Client: What is the target, and where does the binder sit?

Consultant: It is a bacterial DUF2383 domain-containing protein. The site is a largely helical, nonpolar patch bordered by charged residues. All structures and outcomes here are predictions, with no binding measurements behind them.

Client: Here is the target sequence: MAKMVGKQKDVAGLLNSLIEVDLDAIAAYEVAIERLDDDADQAQLGEFKGDHERHVRELQPLVTELGATPVEKADIKRVLIKGKVVLAAIVGDRLILVAMKTNEDDTNLAYDQALGRDDLPAHVRELLLRNRDDERRHLAYIEKRLAQYELTEPGEVEPPSRAQGAQASESDVAQAGEVPSTR

And the starting minibinder, our first template: KSMLEQAQDAVRIVREAVGDDPELVLGQVNRLIIIFDEYAKLLPDSPDTRAARAYLERVQREYSQ

Co-folded model of the target and the binder:
């Protein structure tokens, strides 16, 4: 936008980067929830998706308070494509949960990096700490679920497989795919 | 479905989704390698897991020149 060009605030830009991270997580969670077979995992990941949605709603007003324009879902189509593509490309609950673990590792790292700044206003720092606690809780659940899968001893049994087919059809409409669809 | 078949299908879907941009394809393949490496830690070592990894590395090299 021509109006505020060149008046970047380091903290405001950082918060916009976190909004982008949370929006990518939401897109990945949408695909993962649709593709998981396990009902309990679907429900739990639904709650985690809701946490990321709340993070976006909490961060956007702070960007405005700091004098910048908050990122919105429509602004980060390329990031949403990235998160959606990987989840659409894999099959099986175990592999899906591994993918979500790597996504939550990235989100945790982003919040850790943000909290390393010395110039965060106190109310911003407090919010980021609470949001990072959510991300740590998400990661802990996923790791617990992965630990519960049986391990197969070498050479004794084929590796376990949960799902037999792809249900995602995102190759056709990325910008419309707020909800992945099976075709 | 074997791990190799899953890796091959994943690369095909990635190429379809991100089109002709080699940097975007490489970025997605790098993410697949991370995911498949984490998944392989949960499985016994096997010719299948090694083949899947080798395939993904080969694709990675192709797009890295």
């Amino acid at each position: 936008m021509a109006k505020m060009v060149g008046k970047q605030k380091d903290v405001a830009g950082l918060l916009n980067s976190l909004i982008e991270v949370d929006l990518d997580a939401i897109a990945a969670y949408e695909v993962a929830i649709e593709r998981l077979d396990d009902d309990a995992d679907q429900a739990q990941l639904g709650e985690f998706k809701g946490d990321h949605e709340r993070h976006v709603r909490e961060l956007q007003p702070l960007v405005t308070e700091l004098g910048a324009t908050p990122v919105e879902k429509a602004d980060i189509k390329r990031v949403l494509i990235k998160g959606k593509v990987v989840l659409a490309a894999i099959v099986g609950d175990r592999l899906i949960l591994v993918a979500m673990k790597t996504n939550e590792d990235d989100t945790n790292l982003a919040y850790d990096q943000a909290l390393g700044r010395d110039d965060l206003p106190a109310h911003v720092r407090e919010l980021l700490l609470r949001n990072r606690d959510d991300e740590r809780r998400h990661l802990a659940y996923i790791e617990k679920r992965l630990a519960q899968y049986e391990l197969t001893e070498p050479g004794e049994v084929e590796p376990p497989s949960r799902a037999q087919g792809a249900q995602a059809s995102e190759s056709d409409v990325a910008q419309a795919g707020e909800v992945p669809s099976t075709r | 479905k074997s791990m190799l078949e899953q890796a091959q299908d994943a690369v095909r879907i990635v190429r379809e989704a991100v089109g002709d941009d080699p940097e975007l394809v490489l970025g997605q393949v790098n993410r697949l390698i991370i995911i498949f490496d984490e998944y392989a830690k949960l499985l016994p070592d096997s010719p299948d897991t090694r083949a899947a990894r080798a395939y993904l590395e080969r694709v990675q090299r192709e797009y890295s020149q």

The first trial puts valine in place of both Glu16, which has no steady target contact, and Phe36, which grazes the target's Ile90 and Leu95. Is binding predicted to survive intact?

Consultant: No, it weakens greatly, and no reliable pose emerges. The sparse contacts don't explain that, though valine's poor fit in helices may matter.

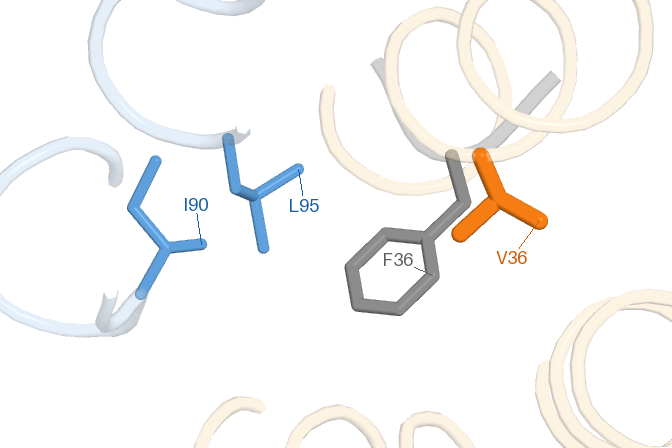
Valine in place of Phe36 near target Ile90 and Leu95, overlaid on the template's pose, with the old side chain gray, the new orange and target residues blue. In every panel, a dashed line is a polar contact in that particular model; some don't hold up in repeat predictions, and the text doesn't count them.

Client: Next is leucine in place of Ile13, which rests on the target's Ala89, and tryptophan in place of Glu38, which forms a salt bridge with its Lys101. Does that weaken or strengthen the predicted association?

Consultant: It weakens it sharply, leaving the binder's placement uncertain. Tryptophan cannot pair charges with lysine, but either mutation could be responsible.

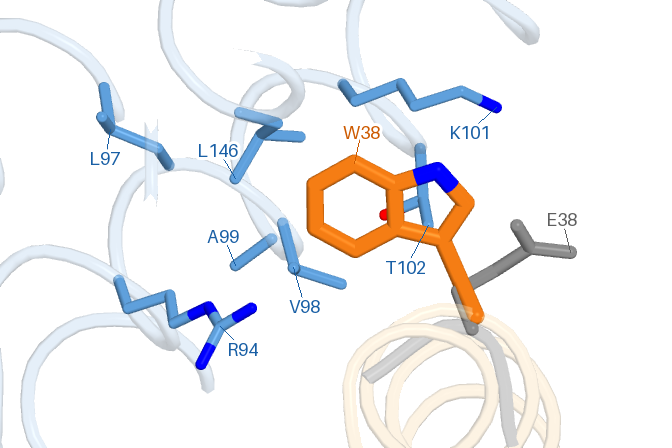
Tryptophan in place of Glu38, overlaid near target Val98, Lys101 and Thr102.

Client: Ile35 lies against the target's Val86, Ala99 and Thr102. Would valine in its place, with glutamate in place of the lightly touching Phe36, disrupt binding?

Consultant: Yes, severely, in the prediction, with no dependable pose. Both residues shrink and one gains a charge, which probably suits this nonpolar surface poorly.

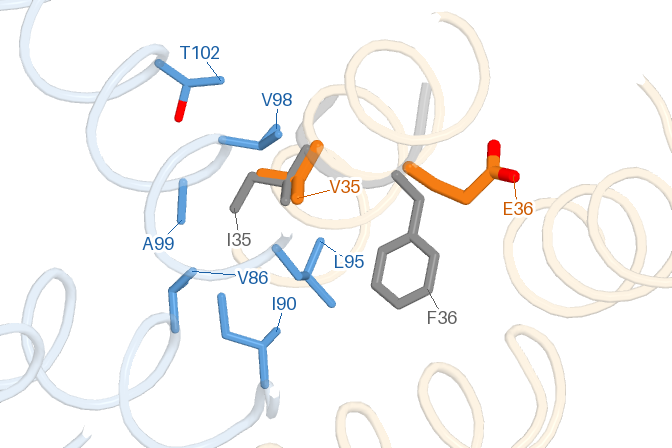
Valine in place of Ile35 and glutamate in place of Phe36, overlaid near target Val86, Leu95 and Ala99.

Client: Take leucine in place of Gln6, which brushes the target's Val91 and Leu95, and valine in place of Leu42, which touches its Leu146 and makes a backbone hydrogen bond with its Arg94. Is that predicted to bind more strongly or weakly than the template?

Consultant: Far more weakly, with no trustworthy pose. The shorter valine may miss Leu146, though its effect isn't separable from that of Leu6.

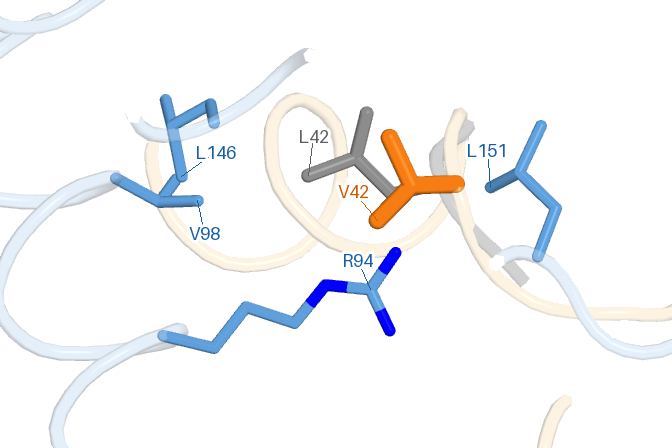
Valine in place of Leu42, overlaid near target Arg94 and Leu146.

Client: Does methionine in place of Ile34, which contacts the target's Thr102, improve predicted binding when joined by glutamate in place of Leu42?

Consultant: No, it makes binding worse, and the pose is unresolved. Glutamate might pair with the target's Arg94, but presumably sacrifices leucine's nonpolar contact.

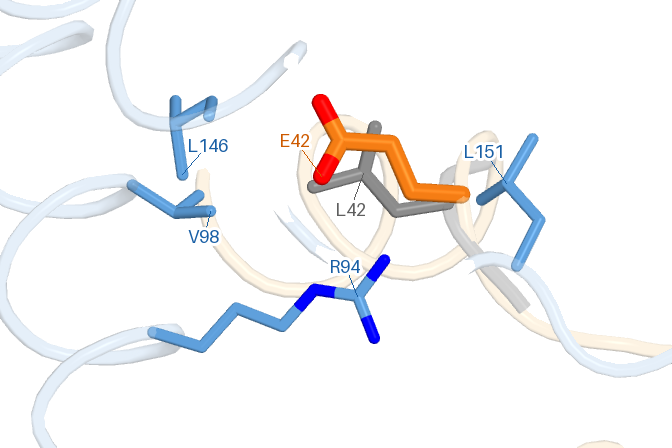
Glutamate in place of Leu42, overlaid near target Arg94, Val98 and Leu146.

Client: Tell me whether glutamate in place of Leu42, now with methionine in place of the noncontacting Glu16, leaves predicted binding better or worse.

Consultant: Much worse, again without a settled pose. Every replacement of Leu42 so far accompanies a loss, suggesting leucine matters, although none comes alone.

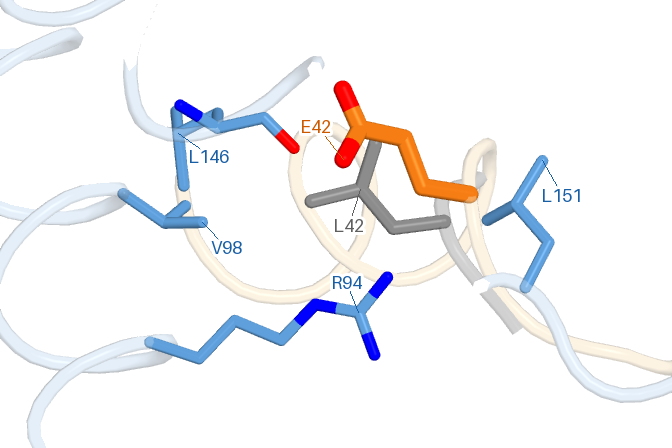
Glutamate in place of Leu42, overlaid beside target Arg94, Leu146 and Leu151.

Client: Arg12 has no lasting target contact, while Gln28 sits against the target's Lys82 and Val85. Does modelled binding survive aspartate in place of Arg12 and glutamate in place of Gln28?

Consultant: No, it falls steeply, and no clear pose remains. Despite the nearby lysine, a charge beside Val85 may be costly. Reversing the charge at 12 could also unsettle the binder's first helix.

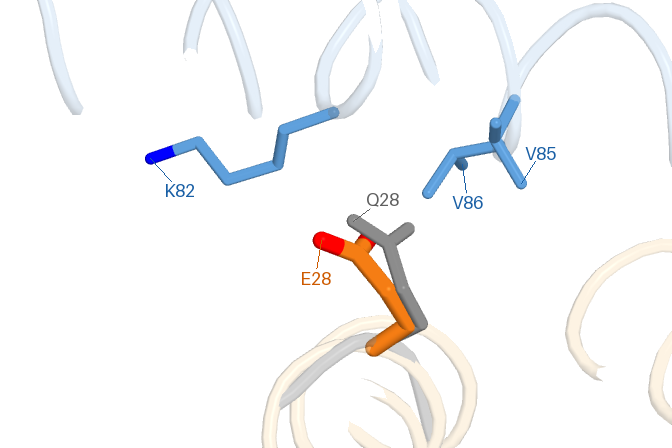
Glutamate in place of Gln28, overlaid near target Lys82, Val85 and Val86.

Client: Consider aspartate in place of Ile35, facing the target's Val86 and Ala99, and leucine in place of Tyr39, which lies across its Arg94, Leu95 and Val98. Does the predicted association weaken or strengthen?

Consultant: It weakens drastically, with no credible placement. Aspartate would probably bury a charge, and leucine covers less surface than tyrosine.

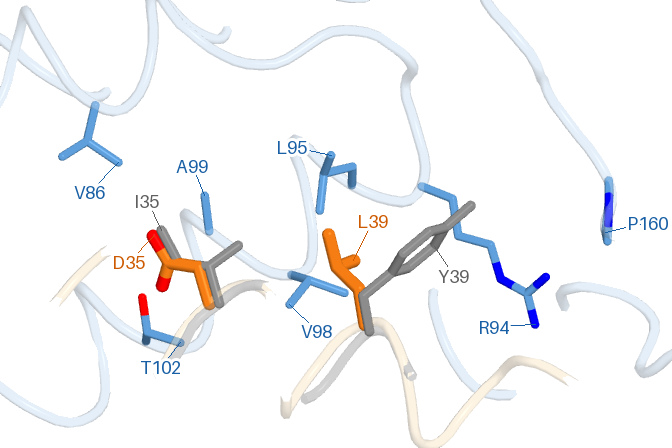
Leucine in place of Tyr39 and aspartate in place of Ile35, overlaid near target Val86, Leu95, Val98 and Ala99.

Client: Would phenylalanine in place of both Ile34 and Tyr39 disrupt their hold on the target's Thr102 and Arg94 regions?

Consultant: Yes, predicted binding drops, and the pose is doubtful. A ring may fit poorly at 34, or tyrosine's hydroxyl may matter; this pair cannot tell us which.

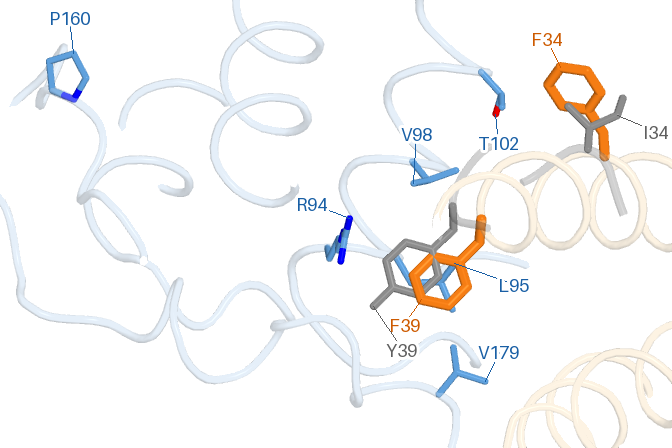
Phenylalanine in place of Tyr39 and Ile34, with target Arg94, Leu95, Val98 and Thr102.

Client: What about methionine in place of the peripheral Gln6, and alanine in place of Ile13, against the target's Ala89? Is predicted binding stronger or weaker?

Consultant: Much weaker, with no convincing pose. Alanine may be too small to fill that space, though methionine could contribute. The starting design remains the template.

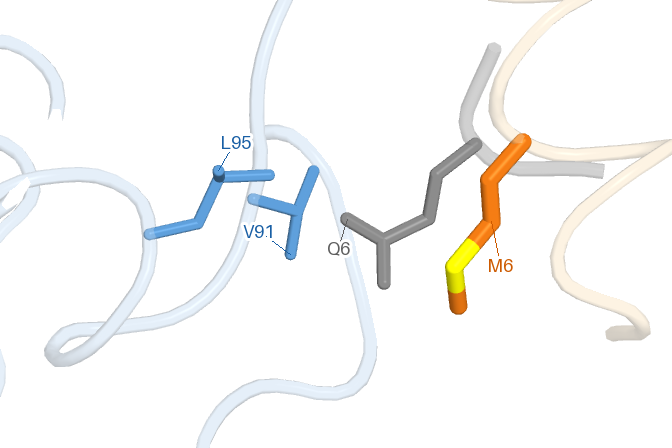
Methionine in place of Gln6, overlaid near target Val91 and Leu95.

Client: Does predicted binding improve with arginine in place of Gln6, near the target's Val91, and leucine in place of Gln28, against its Lys82 and Val85?

Consultant: Yes, greatly, and this becomes the template. Arg6 still only skims the target, while Leu28 nestles against its Ile81, Val85 and Val86. The binder's Leu24 now meets target Lys77 and Ile81, and its Asp21 forms a salt bridge with that lysine, although its Ile35 loses target Thr102. Leucine matching a nonpolar patch is the likeliest explanation, but it isn't tested alone.

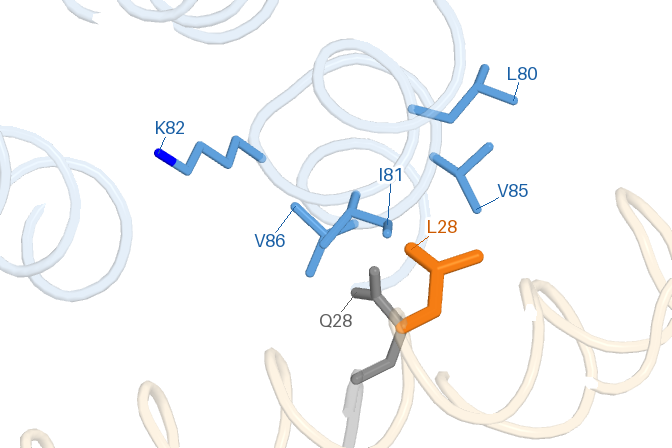
Leucine in place of Gln28, with target Ile81, Lys82, Val85 and Val86.

Client: In this template, Arg31 touches the target's Ile81 and Val86, hydrogen-bonds to its Thr102 and Asn103, and pairs with its Asp106. Leu43, in a binder loop, grazes target Arg94. Tell me whether asparagine in place of Arg31 and phenylalanine in place of Leu43 leave binding better or worse.

Consultant: Neither; predicted binding looks about equal, so the template stays. Asn31 loses the salt bridge but keeps target Val86 and hydrogen-bonds to the backbone of Ile81 and Lys82. Phe43 spreads over target Arg94, Leu146, Tyr149, Glu150 and Glu153, while the binder's Leu42 loses its contacts. Gains and losses may cancel.

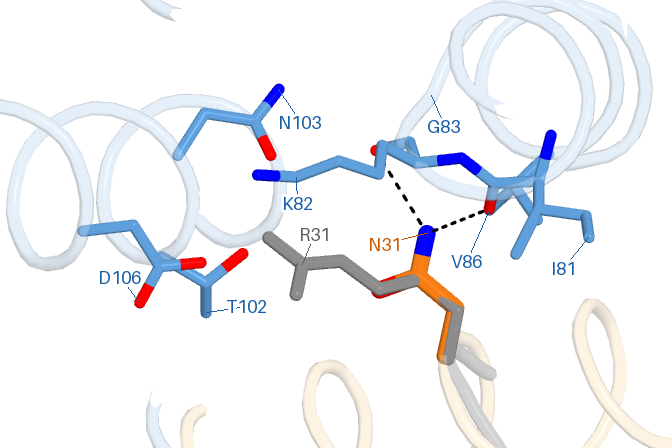
Asparagine in place of Arg31, with target Ile81, Lys82, Val86 and Asp106.

Client: Does predicted binding survive glutamate in place of both Ala10, which touches the target's Ala89, and Leu28, on its Ile81, Val85 and Val86?

Consultant: No, it weakens enormously, and the pose becomes unreliable. Both charges would face nonpolar surfaces, a plausible cause that also fits the earlier glutamate at 28.

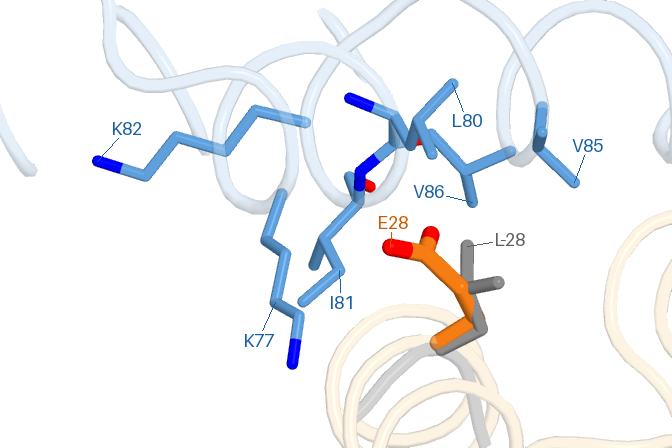
Glutamate in place of Leu28, overlaid near target Ile81, Val85 and Val86.

Client: Now glutamine in place of Arg6, barely reaching the target's Val91 and Leu95, and valine in place of Ile13, on its Ala89. Does that weaken or strengthen the computed association?

Consultant: It strengthens it, and both mutations carry forward. Each residue keeps the same partners, so the contacts don't explain the gain. Valine may fit more snugly, but glutamine's return could equally help. Arg6 is evidently dispensable here.

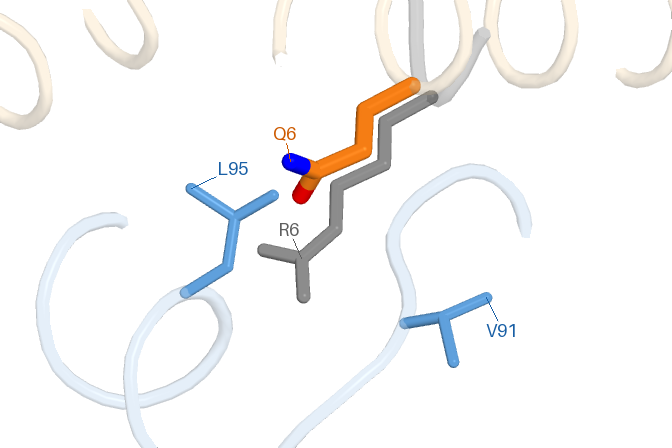
Glutamine in place of Arg6, with target Val91 and Leu95.

Client: Would valine in place of Ala10, on the target's Ala89, and leucine in place of Ile34, on its Thr102, disrupt binding?

Consultant: Yes, predicted binding declines, so neither is kept. Both retain their partners, Val10 adds target Ile90, and the binder's Gln6 engages target Leu95 and the Val91 backbone. However, the binder's Ala17 loses target Val85, and its Leu28 loses Val86. Extra bulk at 10, or a different shape at 34, may shift the binder off that patch.

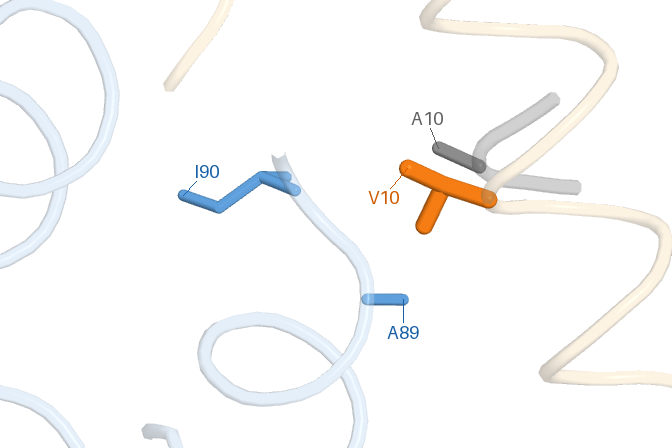
Valine in place of Ala10, with target Ala89 and Ile90.

Client: Which design is best overall?

Consultant: The one with valine in place of Ile13 and leucine in place of Gln28, predicted to bind far better than the start, in a confident pose: KSMLEQAQDAVRVVREAVGDDPELVLGLVNRLIIIFDEYAKLLPDSPDTRAARAYLERVQREYSQ

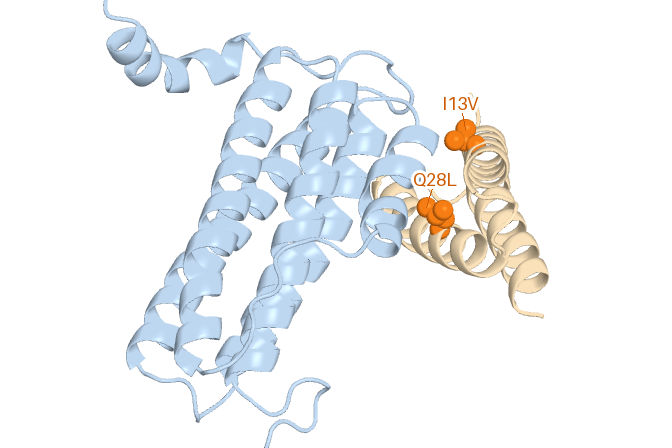
The final complex, target pale blue and binder pale orange, with side chains that differ from the start as orange spheres.

Client: So what does this target want?

Consultant: The predictions favor a nonpolar face built mainly on the binder's second helix. Leu24, Leu28 and Leu32 cover the target's stretch from Lys77 to Val86. Ile34, Ile35, Phe36, Tyr39 and Leu42 meet its surface from Arg94 to Thr102, plus Leu146. On the binder's first helix, compact Ala10, Val13 and Ala17 suit target Ala89 and Val85.

Around that face, the binder's Glu23, Arg31 and Glu38 pair with target Lys77, Asp106 and Lys101 respectively, though Arg31 looks replaceable alongside Phe43.

The predictions discourage acidic residues at binder positions 10, 28, 35, 36 and 42, smaller side chains at 35, 36, 39 and 42, and replacing Ile34. Since every trial pairs two mutations, these single-position preferences remain inferences.